The binder covers a surface of Holliday junction resolvase made of a β-strand near the C-terminus, parts of the neighbouring helices, and a loop bearing aromatic and acidic side chains. Along the strand, charged residues alternate with hydrophobic ones.

Target sequence: MMAWRKQVTDYVKNNYDGPYFDDSIKNDVTFYLKAPKLMSKKPSERARDKTKQKYQDYINERLYVPNKPDLDNLEKALYDSISKAEIVWIDDNIIVEHTTRKIYSPNPRIEVEIKEL

The binder is a nanobody, and its starting sequence is: EVQLVESGGGVVQPGGSLRLSCAASGFTLGRYNSYWYRQAAGIERELIASIRGDGSTKYVDSVKGRFTISRDNSENTMYLQMNSLRAEDTGLYYCASFVGFSIPTGKPLLYWGQGTLVTVSS

In silico complex, binder last:
């Protein structure tokens, strides 16, 4: 957790190339999380159609993560880490609308969209 | 809906000039960072110029001094003035605008135009 937070803060400090937001914003955040081995394993050609479809849904990033880690904890840690970089927004209290989700992905990452209102 | 529409591409002789335009709709271009990319055949898109919300600009060395990025906020339009064009400038030119960012692999999330073709040939 502490190492992850510092990594996020450092990434933002070094790479962020967006505006500095100082008025009401809307955030849309997707946490793309690593899938379990069973889900990420490509099914055989003899597998049931339902199994093949679930794998395609996984590859296409359509499967929500209905378990730990808690979404609210992820989001709070992210916002704290972004705020510590001091180059994205004046204060996270200007986030007046947000949508957040966690999805299994073969390419783990976080995508943050920000729109002024 | 967010939309970026490029125009101004064409065929030009070496040493010539072209001005590309990128008209934005669905958002205010001047509040965000905006970019020009180009793609030559067989090569990945490369960033060549950027203009930040505060008006500051950056260029890759290969175009510095020849290309100028600018923005007209009253028309919600970004431009790329290309002078002293060379054969190696041939490619598909894309405008793009900041919509967000990705962690940890670090590409900005961008809206993209469809591209406008620039051909520099004698």
């Amino acid at each position: 957790m502490m190492a992850w937070r510092k990594q996020v803060t450092d990434y933002v400090k070094n790479n962020y190339d967006g505006p500095y937001f100082d008025d009401s914003i809307k955030n849309d955040v997707t946490f793309y999380l690593k899938a379990p081995k069973l889900m990420s394993k490509k099914p055989s050609e003899r597998a049931r159609d339902k199994t093949k479809q679930k794998y395609q849904d996984y590859i296409n990033e359509r499967l929500y993560v209905p378990n730990k880690p808690d979404l609210d904890n992820l989001e709070k840690a992210l916002y704290d880490s972004i705020s510590k970089a001091e180059i994205v927004w004046i204060d996270d209290n200007i986030i007046v609308e947000h949508t957040t989700r966690k999805i299994y992905s073969p390419n783990p990452r976080i995508e943050v969209e920000i729109k002024e209102l | 809906e967010v939309q970026l529409v490029e125009s101004g591409g064409g065929v030009v002789q070496p040493g010539g000039s072209l001005r590309l335009s990128c008209a934005a709709s669905g958002f205010t271009l001047g509040r965000y960072n905006s970019y020009w990319y180009r793609q030559a055949a067989g090569i990945e898109r490369e960033l060549i110029a950027s203009i930040r919300g505060d008006g500051s600009t950056k260029y890759v060395d290969s175009v510095k001094g020849r290309f100028t990025i600018s923005r007209d906020n009253s028309e919600n339009t970004m431009y790329l003035q290309m002078n002293s064009l060379r054969a190696e400038d041939t490619g598909l030119y894309y405008c793009a605008s900041f919509v967000g960012f990705s962690i940890p692999t670090g590409k900005p999330l961008l809206y993209w135009g469809q591209g406008t073709l620039v051909t520099v040939s004698s």

The structures and binding outcomes described here all come from computation, with no experimental data behind them. Residues are numbered sequentially along each chain, not by an antibody scheme.

At the start, the binder's CDR3 loop pairs with the target strand through backbone hydrogen bonds, while CDR1 and CDR2 meet the target loop around Asp17. Each design is compared with the parent sequence, meaning the best-ranked variant so far, and a substitution is carried forward only where stated.

What does Arg31→Lys do in the binder's CDR1?

It is predicted to be tolerated. Arginine forms a salt bridge with target Glu116, and lysine keeps that bridge while also resting against the glutamate. Either positive side chain appears to serve.

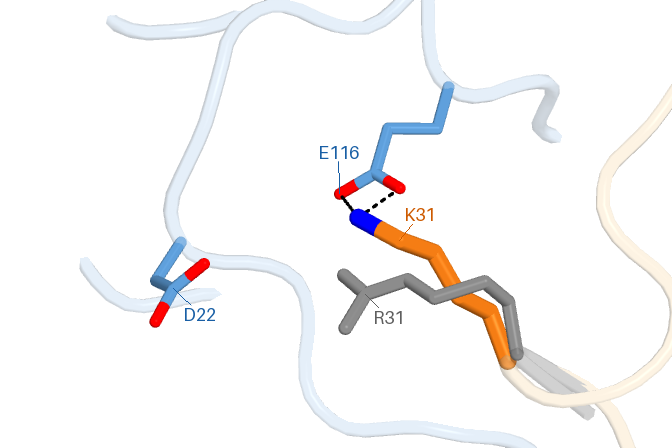
Arg31→Lys is shown near target Asp22 and Glu116, with the old side chain in gray, the new one in orange and target residues in blue. Only one of the repeated predictions is pictured each time, with dashes for its possible hydrogen bonds; the description keeps to bonds found in a majority of the models.

How does Ser102→Ala in CDR3 fare?

The modelled interaction stays about the same. Serine only grazes target Arg109, Ile110 and Glu111, while the alanine backbone hydrogen-bonds to target Tyr11. Elsewhere, binder Phe98 and Val99 gain packing, and binder Asn33 and Tyr35 lose hydrogen bonds to target Asp17. The serine hydroxyl seems dispensable.

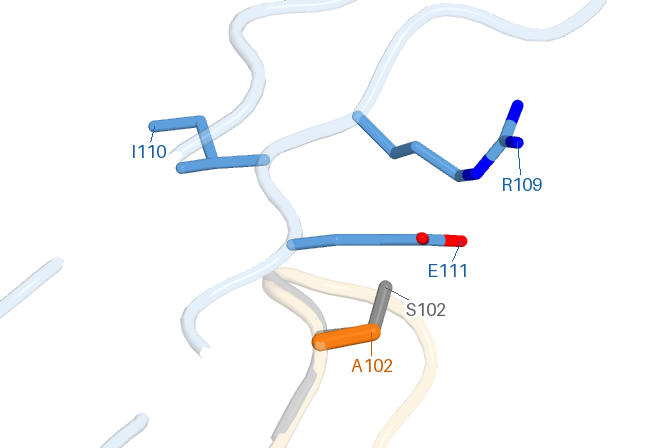
Ser102→Ala is shown beside target Arg109, Ile110 and Glu111.

And Ser102→Asp, at the same position?

The predicted effect is negative. Aspartate makes the same marginal contacts as serine, but binder Tyr32 loses its packing with target Pro19 and Phe21, and binder Asn33 loses a hydrogen bond to target Asp17. A negative charge near target Glu111 may unsettle the fit.

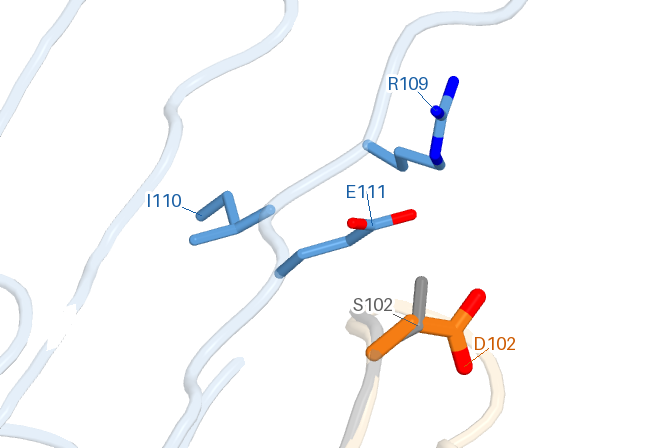
Ser102→Asp appears with target Arg109, Ile110 and Glu111.

What follows from Phe101→Arg in CDR3?

This substitution is predicted to be severely damaging. Phenylalanine nestles against target Tyr16, Ile82 and Val112, and its backbone pairs with that of Val112. The arginine design cannot be placed reliably on the target, plausibly because burying a charge among these hydrophobic groups is costly.

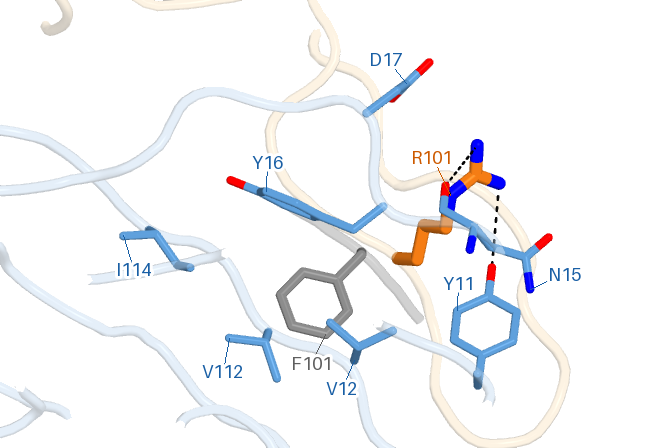
Phe101→Arg is drawn among target residues including Tyr16, Val112 and Ile114.

What happens with Phe98→Val, earlier in CDR3?

The predicted effect is neutral. The phenylalanine ring lies along the target loop from Tyr16 to Pro19, whereas valine finds no lasting contact. Binder Tyr35 also loses its hydrogen bond to target Asp17, and binder Phe101 its contact with target Ile82. The contacts do not explain why these losses cost so little.

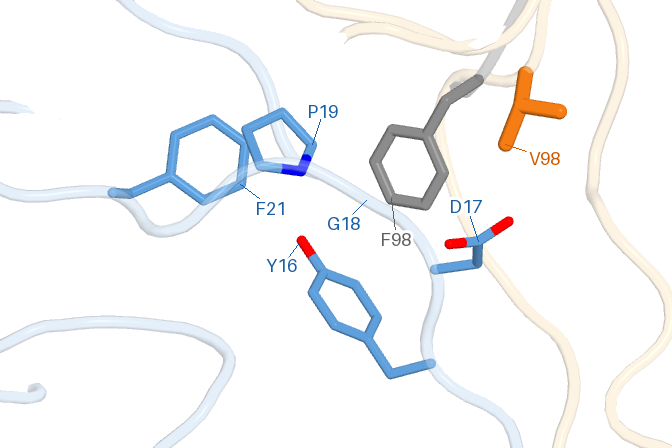
Phe98→Val is shown with target Tyr16, Asp17, Gly18, Pro19 and Phe21.

How does the neighbouring Val99→Ser compare?

The modelled interface improves, and this design becomes the parent sequence. Both residues make the same backbone hydrogen bond with target Ile114. Binder Tyr32 gains a hydrogen bond to target Glu116 and binder Phe101 now reaches target Ile114, although the bond from binder Tyr35 to target Asp17 goes. A smaller, polar side chain may settle more easily beside target Glu113.

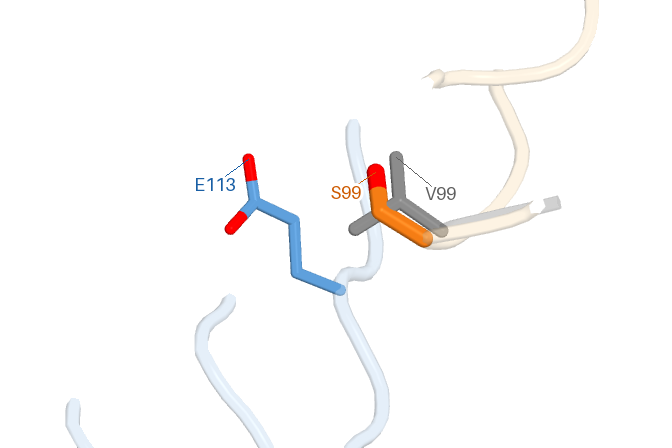
Val99→Ser is drawn next to target Glu113.

What is the effect of Tyr32→Phe in CDR1?

It is expected to leave affinity about where it is. Both rings lie against target Pro19 and Phe21. Without the hydroxyl, the hydrogen bond to target Glu116 gives way to simple packing, which suggests that this bond contributes little. Binder Arg31 also leans on that glutamate, while binder Phe101 loses touch with target Ile114.

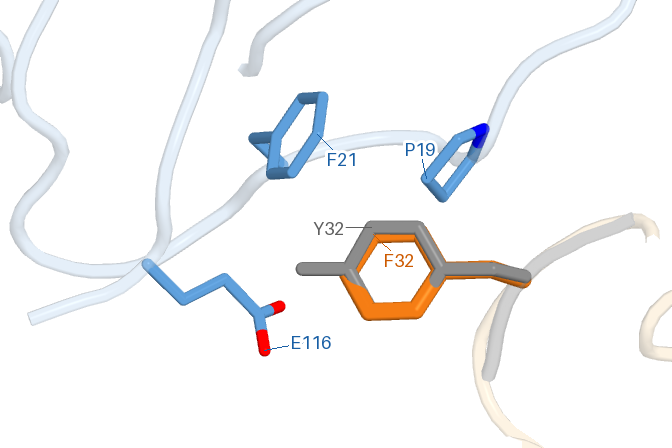
Tyr32→Phe appears beside target Pro19, Phe21 and Glu116.

What does Pro104→Gly do to CDR3?

The modelled interaction gets stronger, and the substitution joins Ser99 in the parent sequence. Proline rests on target Arg109, whereas glycine makes a backbone hydrogen bond to target Tyr11. Next door, binder Ile103 gains hydrophobic contact with target Val12 and Ile110. Glycine allows backbone angles that proline forbids, probably letting the loop fit closer to the helix.

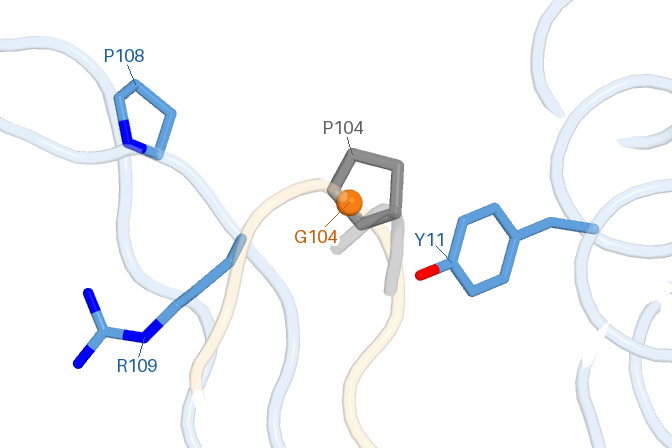
Pro104→Gly is shown with target Tyr11, Pro108 and Arg109.

Where does Phe98→Tyr in CDR3 rank?

It is expected to reduce affinity sharply. In this parent sequence, phenylalanine contacts target Tyr16, Gly18, Pro19 and Phe21, and tyrosine keeps all but Phe21. Binder Ile103 also parts from target Val12, and binder Gly104 loses its bond to target Tyr11. The added hydroxyl may be hard to accommodate, shifting the rest of CDR3.

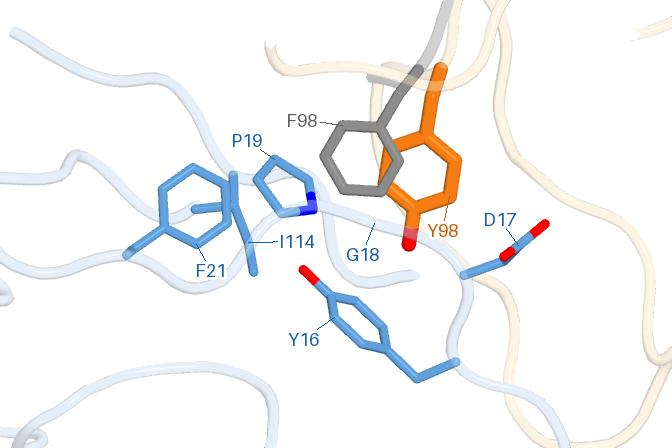
Phe98→Tyr is drawn with target residues including Tyr16, Gly18, Pro19 and Phe21.

What about Tyr32→Lys in CDR1?

The predicted effect is positive, so Lys32 enters the parent sequence. Tyrosine lies against target Pro19 and Phe21. Lysine keeps the Pro19 contact and forms a salt bridge with target Glu116, while binder Arg31 loses its own. Lysine may suit this spot because its carbon chain can cover the proline as its charged tip meets the glutamate.

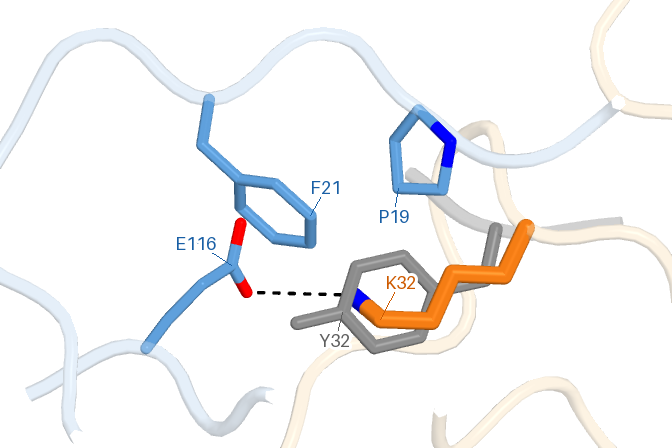
Tyr32→Lys is shown near target Pro19, Phe21 and Glu116.

How does the interface respond to Leu109→His, late in CDR3?

The modelled interface deteriorates greatly. Leucine lies across target Glu111 and Glu113, and histidine keeps this packing while hydrogen-bonding to both. Binder Ser102 also gains a bond to target Glu111, but binder Gly106 loses its backbone bond to target Tyr11. New hydrogen bonds need not be a net gain, and these may fail to repay the cost of removing water from polar groups.

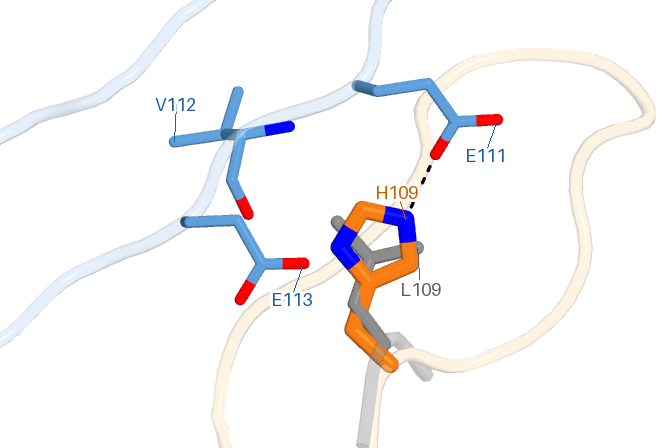
Leu109→His appears with target Glu111, Val112 and Glu113.

What comes of Thr105→Asp in the same loop?

The substitution is predicted to be tolerated, with no gain. Threonine touches target Arg109 and bonds through its backbone to target Tyr11. Aspartate merely brushes those residues and target Asn107, forming no salt bridge with the arginine, and binder Ile103 loses contact with target Ile110. The lost contacts seem not to be essential.

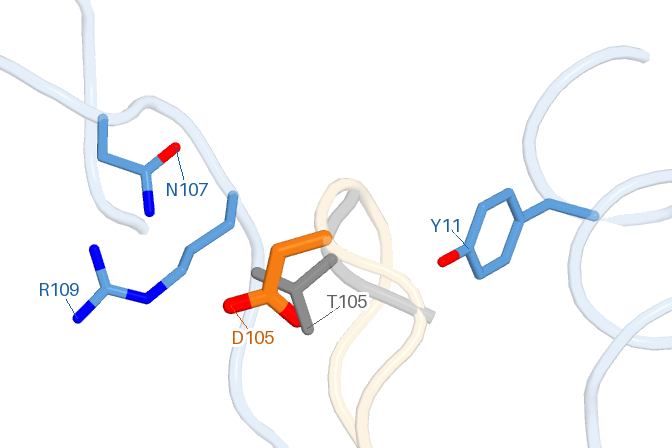
Thr105→Asp is drawn near target Tyr11, Asn107 and Arg109.

How does a design with Ser102→Met in CDR3 do?

The modelled interaction gets weaker. Where serine hardly engages the target, methionine presses against target Glu111. Binder Asn33 and Ile103 gain packing with target Asp17 and Val8 respectively, but binder Gly104 loses its backbone bond to target Tyr11. The longer side chain may nudge the loop out of its preferred position.

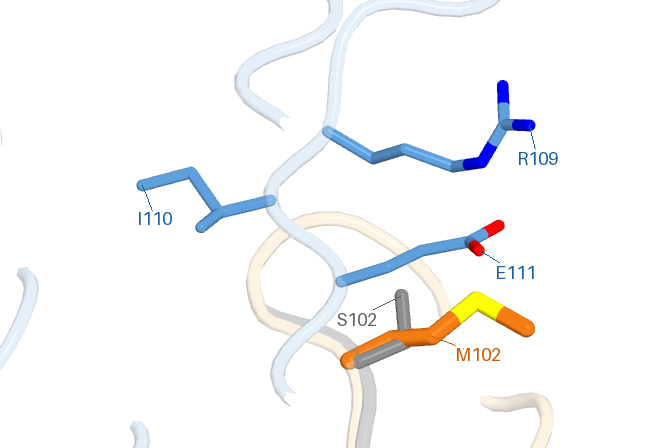
Ser102→Met is shown alongside target Arg109, Ile110 and Glu111.

What if Ser99→Val restores the starting residue at this CDR3 position?

The predicted effect is strongly negative. Valine keeps the backbone bond with target Ile114 and adds contact with target Glu113. Binder Arg31 regains its salt bridge to target Glu116, while binder Asn33 trades a hydrogen bond to target Asp17 for packing with target Gly18 and Pro19. Serine is again favored, and the wider gap suggests that its value depends on the other substitutions now present.

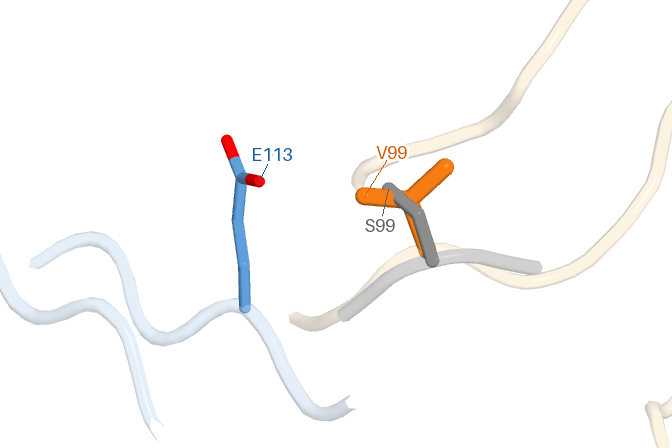
Ser99→Val appears next to target Glu113.

What does Gly100→Arg do, one residue along?

It is expected to reduce affinity greatly. Glycine makes only glancing contact with target Val112, Glu113 and Ile114, but sits between binder residues that pair with the target backbone. With arginine, no dependable bound arrangement emerges. There is probably too little room for a long side chain.

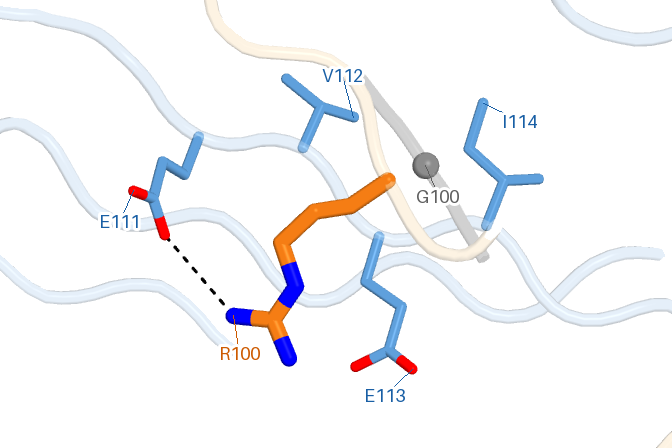
Gly100→Arg is drawn with target Glu111, Val112, Glu113 and Ile114.

How does Arg52→Lys in CDR2 turn out?

Predicted binding is essentially unchanged. Arginine forms a salt bridge with target Asp17, while lysine has no persistent partner. Binder Ile103 loses packing with target Val12 and Ile110, and a backbone bond to target Tyr11 passes from binder Thr105 to Ser102. The salt bridge apparently adds little.

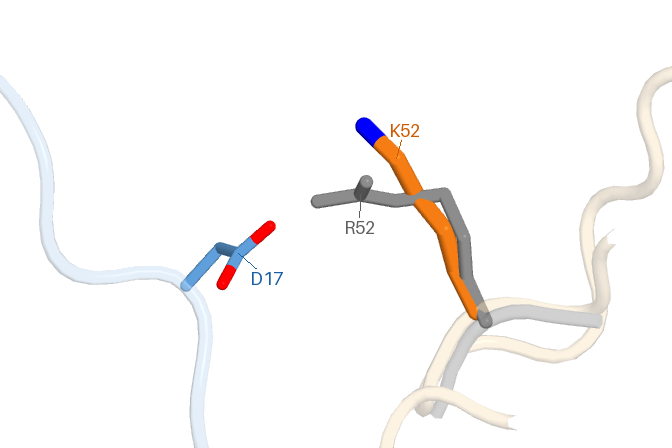
Arg52→Lys is shown near target Asp17.

What is the result of Ser102→Trp in CDR3?

It is predicted to be highly damaging. Serine skims target Tyr11 and the strand from Arg109 to Glu111, whereas the tryptophan design has no trustworthy placement from which to read contacts. Together with the methionine result, this suggests that bulk here interferes with the fit of CDR3.

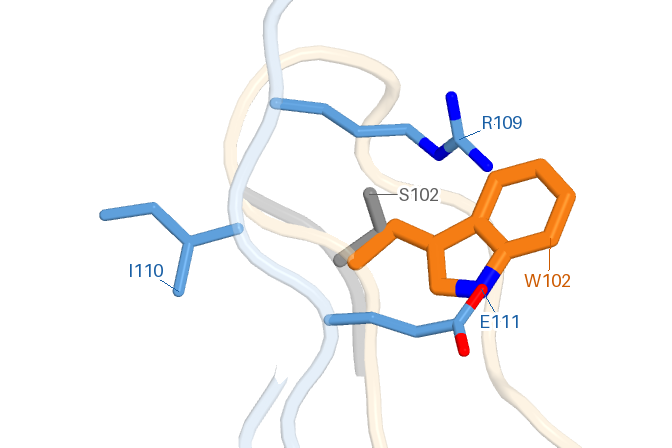
Ser102→Trp appears beside target Arg109, Ile110 and Glu111.

How does Phe98→Pro in CDR3 compare with the parent sequence?

The modelled interaction gets much weaker. Phenylalanine covers target Tyr16, Gly18, Pro19 and Phe21, but with proline the binder's position becomes uncertain. Since valine is tolerated in an earlier parent sequence, losing the ring may not be the whole cause. Proline also restricts the backbone and could distort the base of CDR3.

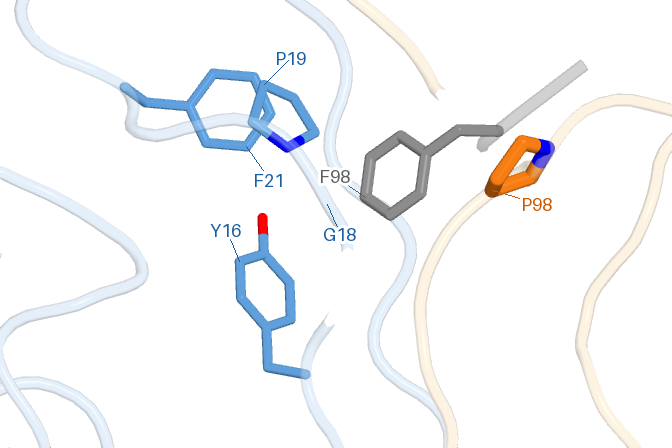
Phe98→Pro is drawn with target Tyr16, Gly18, Pro19 and Phe21.

What does Leu109→Ile change in CDR3?

The modelled interface deteriorates. Both isomers lie against target Glu111 and Glu113, so the contacts do not account for the difference. Isoleucine branches closer to the backbone, which may suit the local shape less well.

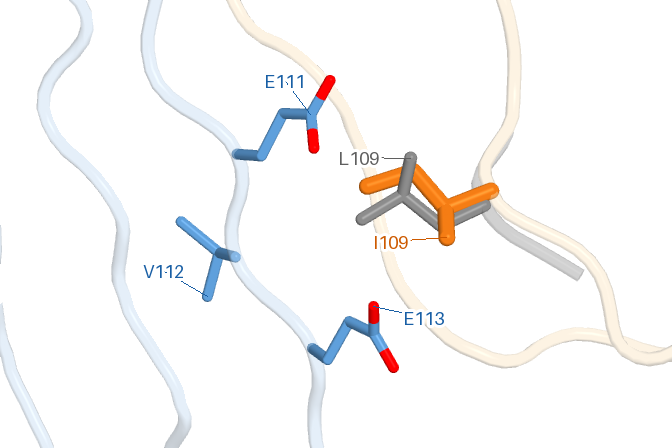
Leu109→Ile is shown beside target Glu111, Val112 and Glu113.

Which design ranks highest overall?

It is the one carrying Tyr32→Lys/Val99→Ser/Pro104→Gly. Together these substitutions are expected to enhance affinity greatly over the start, and the interface is predicted with confidence.

Its sequence is: EVQLVESGGGVVQPGGSLRLSCAASGFTLGRKNSYWYRQAAGIERELIASIRGDGSTKYVDSVKGRFTISRDNSENTMYLQMNSLRAEDTGLYYCASFSGFSIGTGKPLLYWGQGTLVTVSS

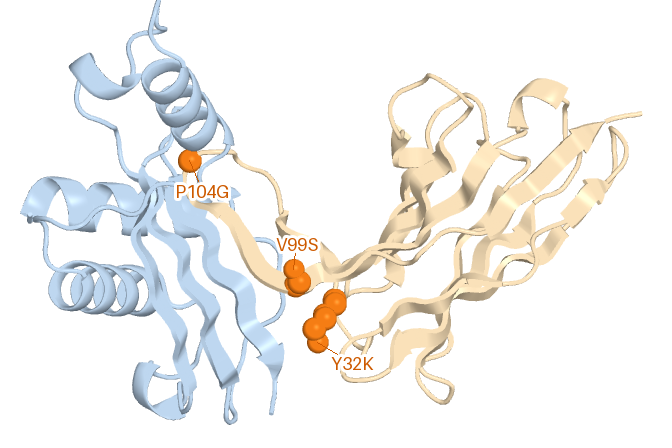
The whole final complex is shown with the target in pale blue, the binder in pale orange and the side chains that differ from the start as orange spheres.

What, then, does this target want from a binder?

The predictions favor a CDR3 that runs along the target strand, with the backbones of binder residues 99, 101 and 103 bonded to target Ile114, Val112 and Ile110. Hydrophobic side chains accompany this pairing: binder Phe101 reaches target Tyr16 and Ile82, and binder Ile103, which is never varied, meets target Tyr11 and Val12. Around them, small binder residues are preferred, namely serine at 99, glycine at 100, serine or alanine at 102, and glycine at 104. In the best design, the binder backbone from 104 to 106 hydrogen-bonds to target Tyr11.

On the binder's flanks, the predictions favor lysine at 32, spanning target Pro19 and Glu116, and leucine at 109, across target Glu111 and Glu113. Binder Phe98 covers the target loop, though valine is tolerated there in the starting sequence, and binder Asn33, also unvaried, hydrogen-bonds to target Asp17. Binder positions 31, 52 and 105 accept the substitutions tried.

The computed rankings argue against arginine at binder position 100 or 101, bulk or negative charge at 102, tyrosine or proline at 98, valine at 99, proline at 104, and histidine or isoleucine at 109. A design with extra contacts can still rank lower, and a residue that hardly meets the target may need to stay small.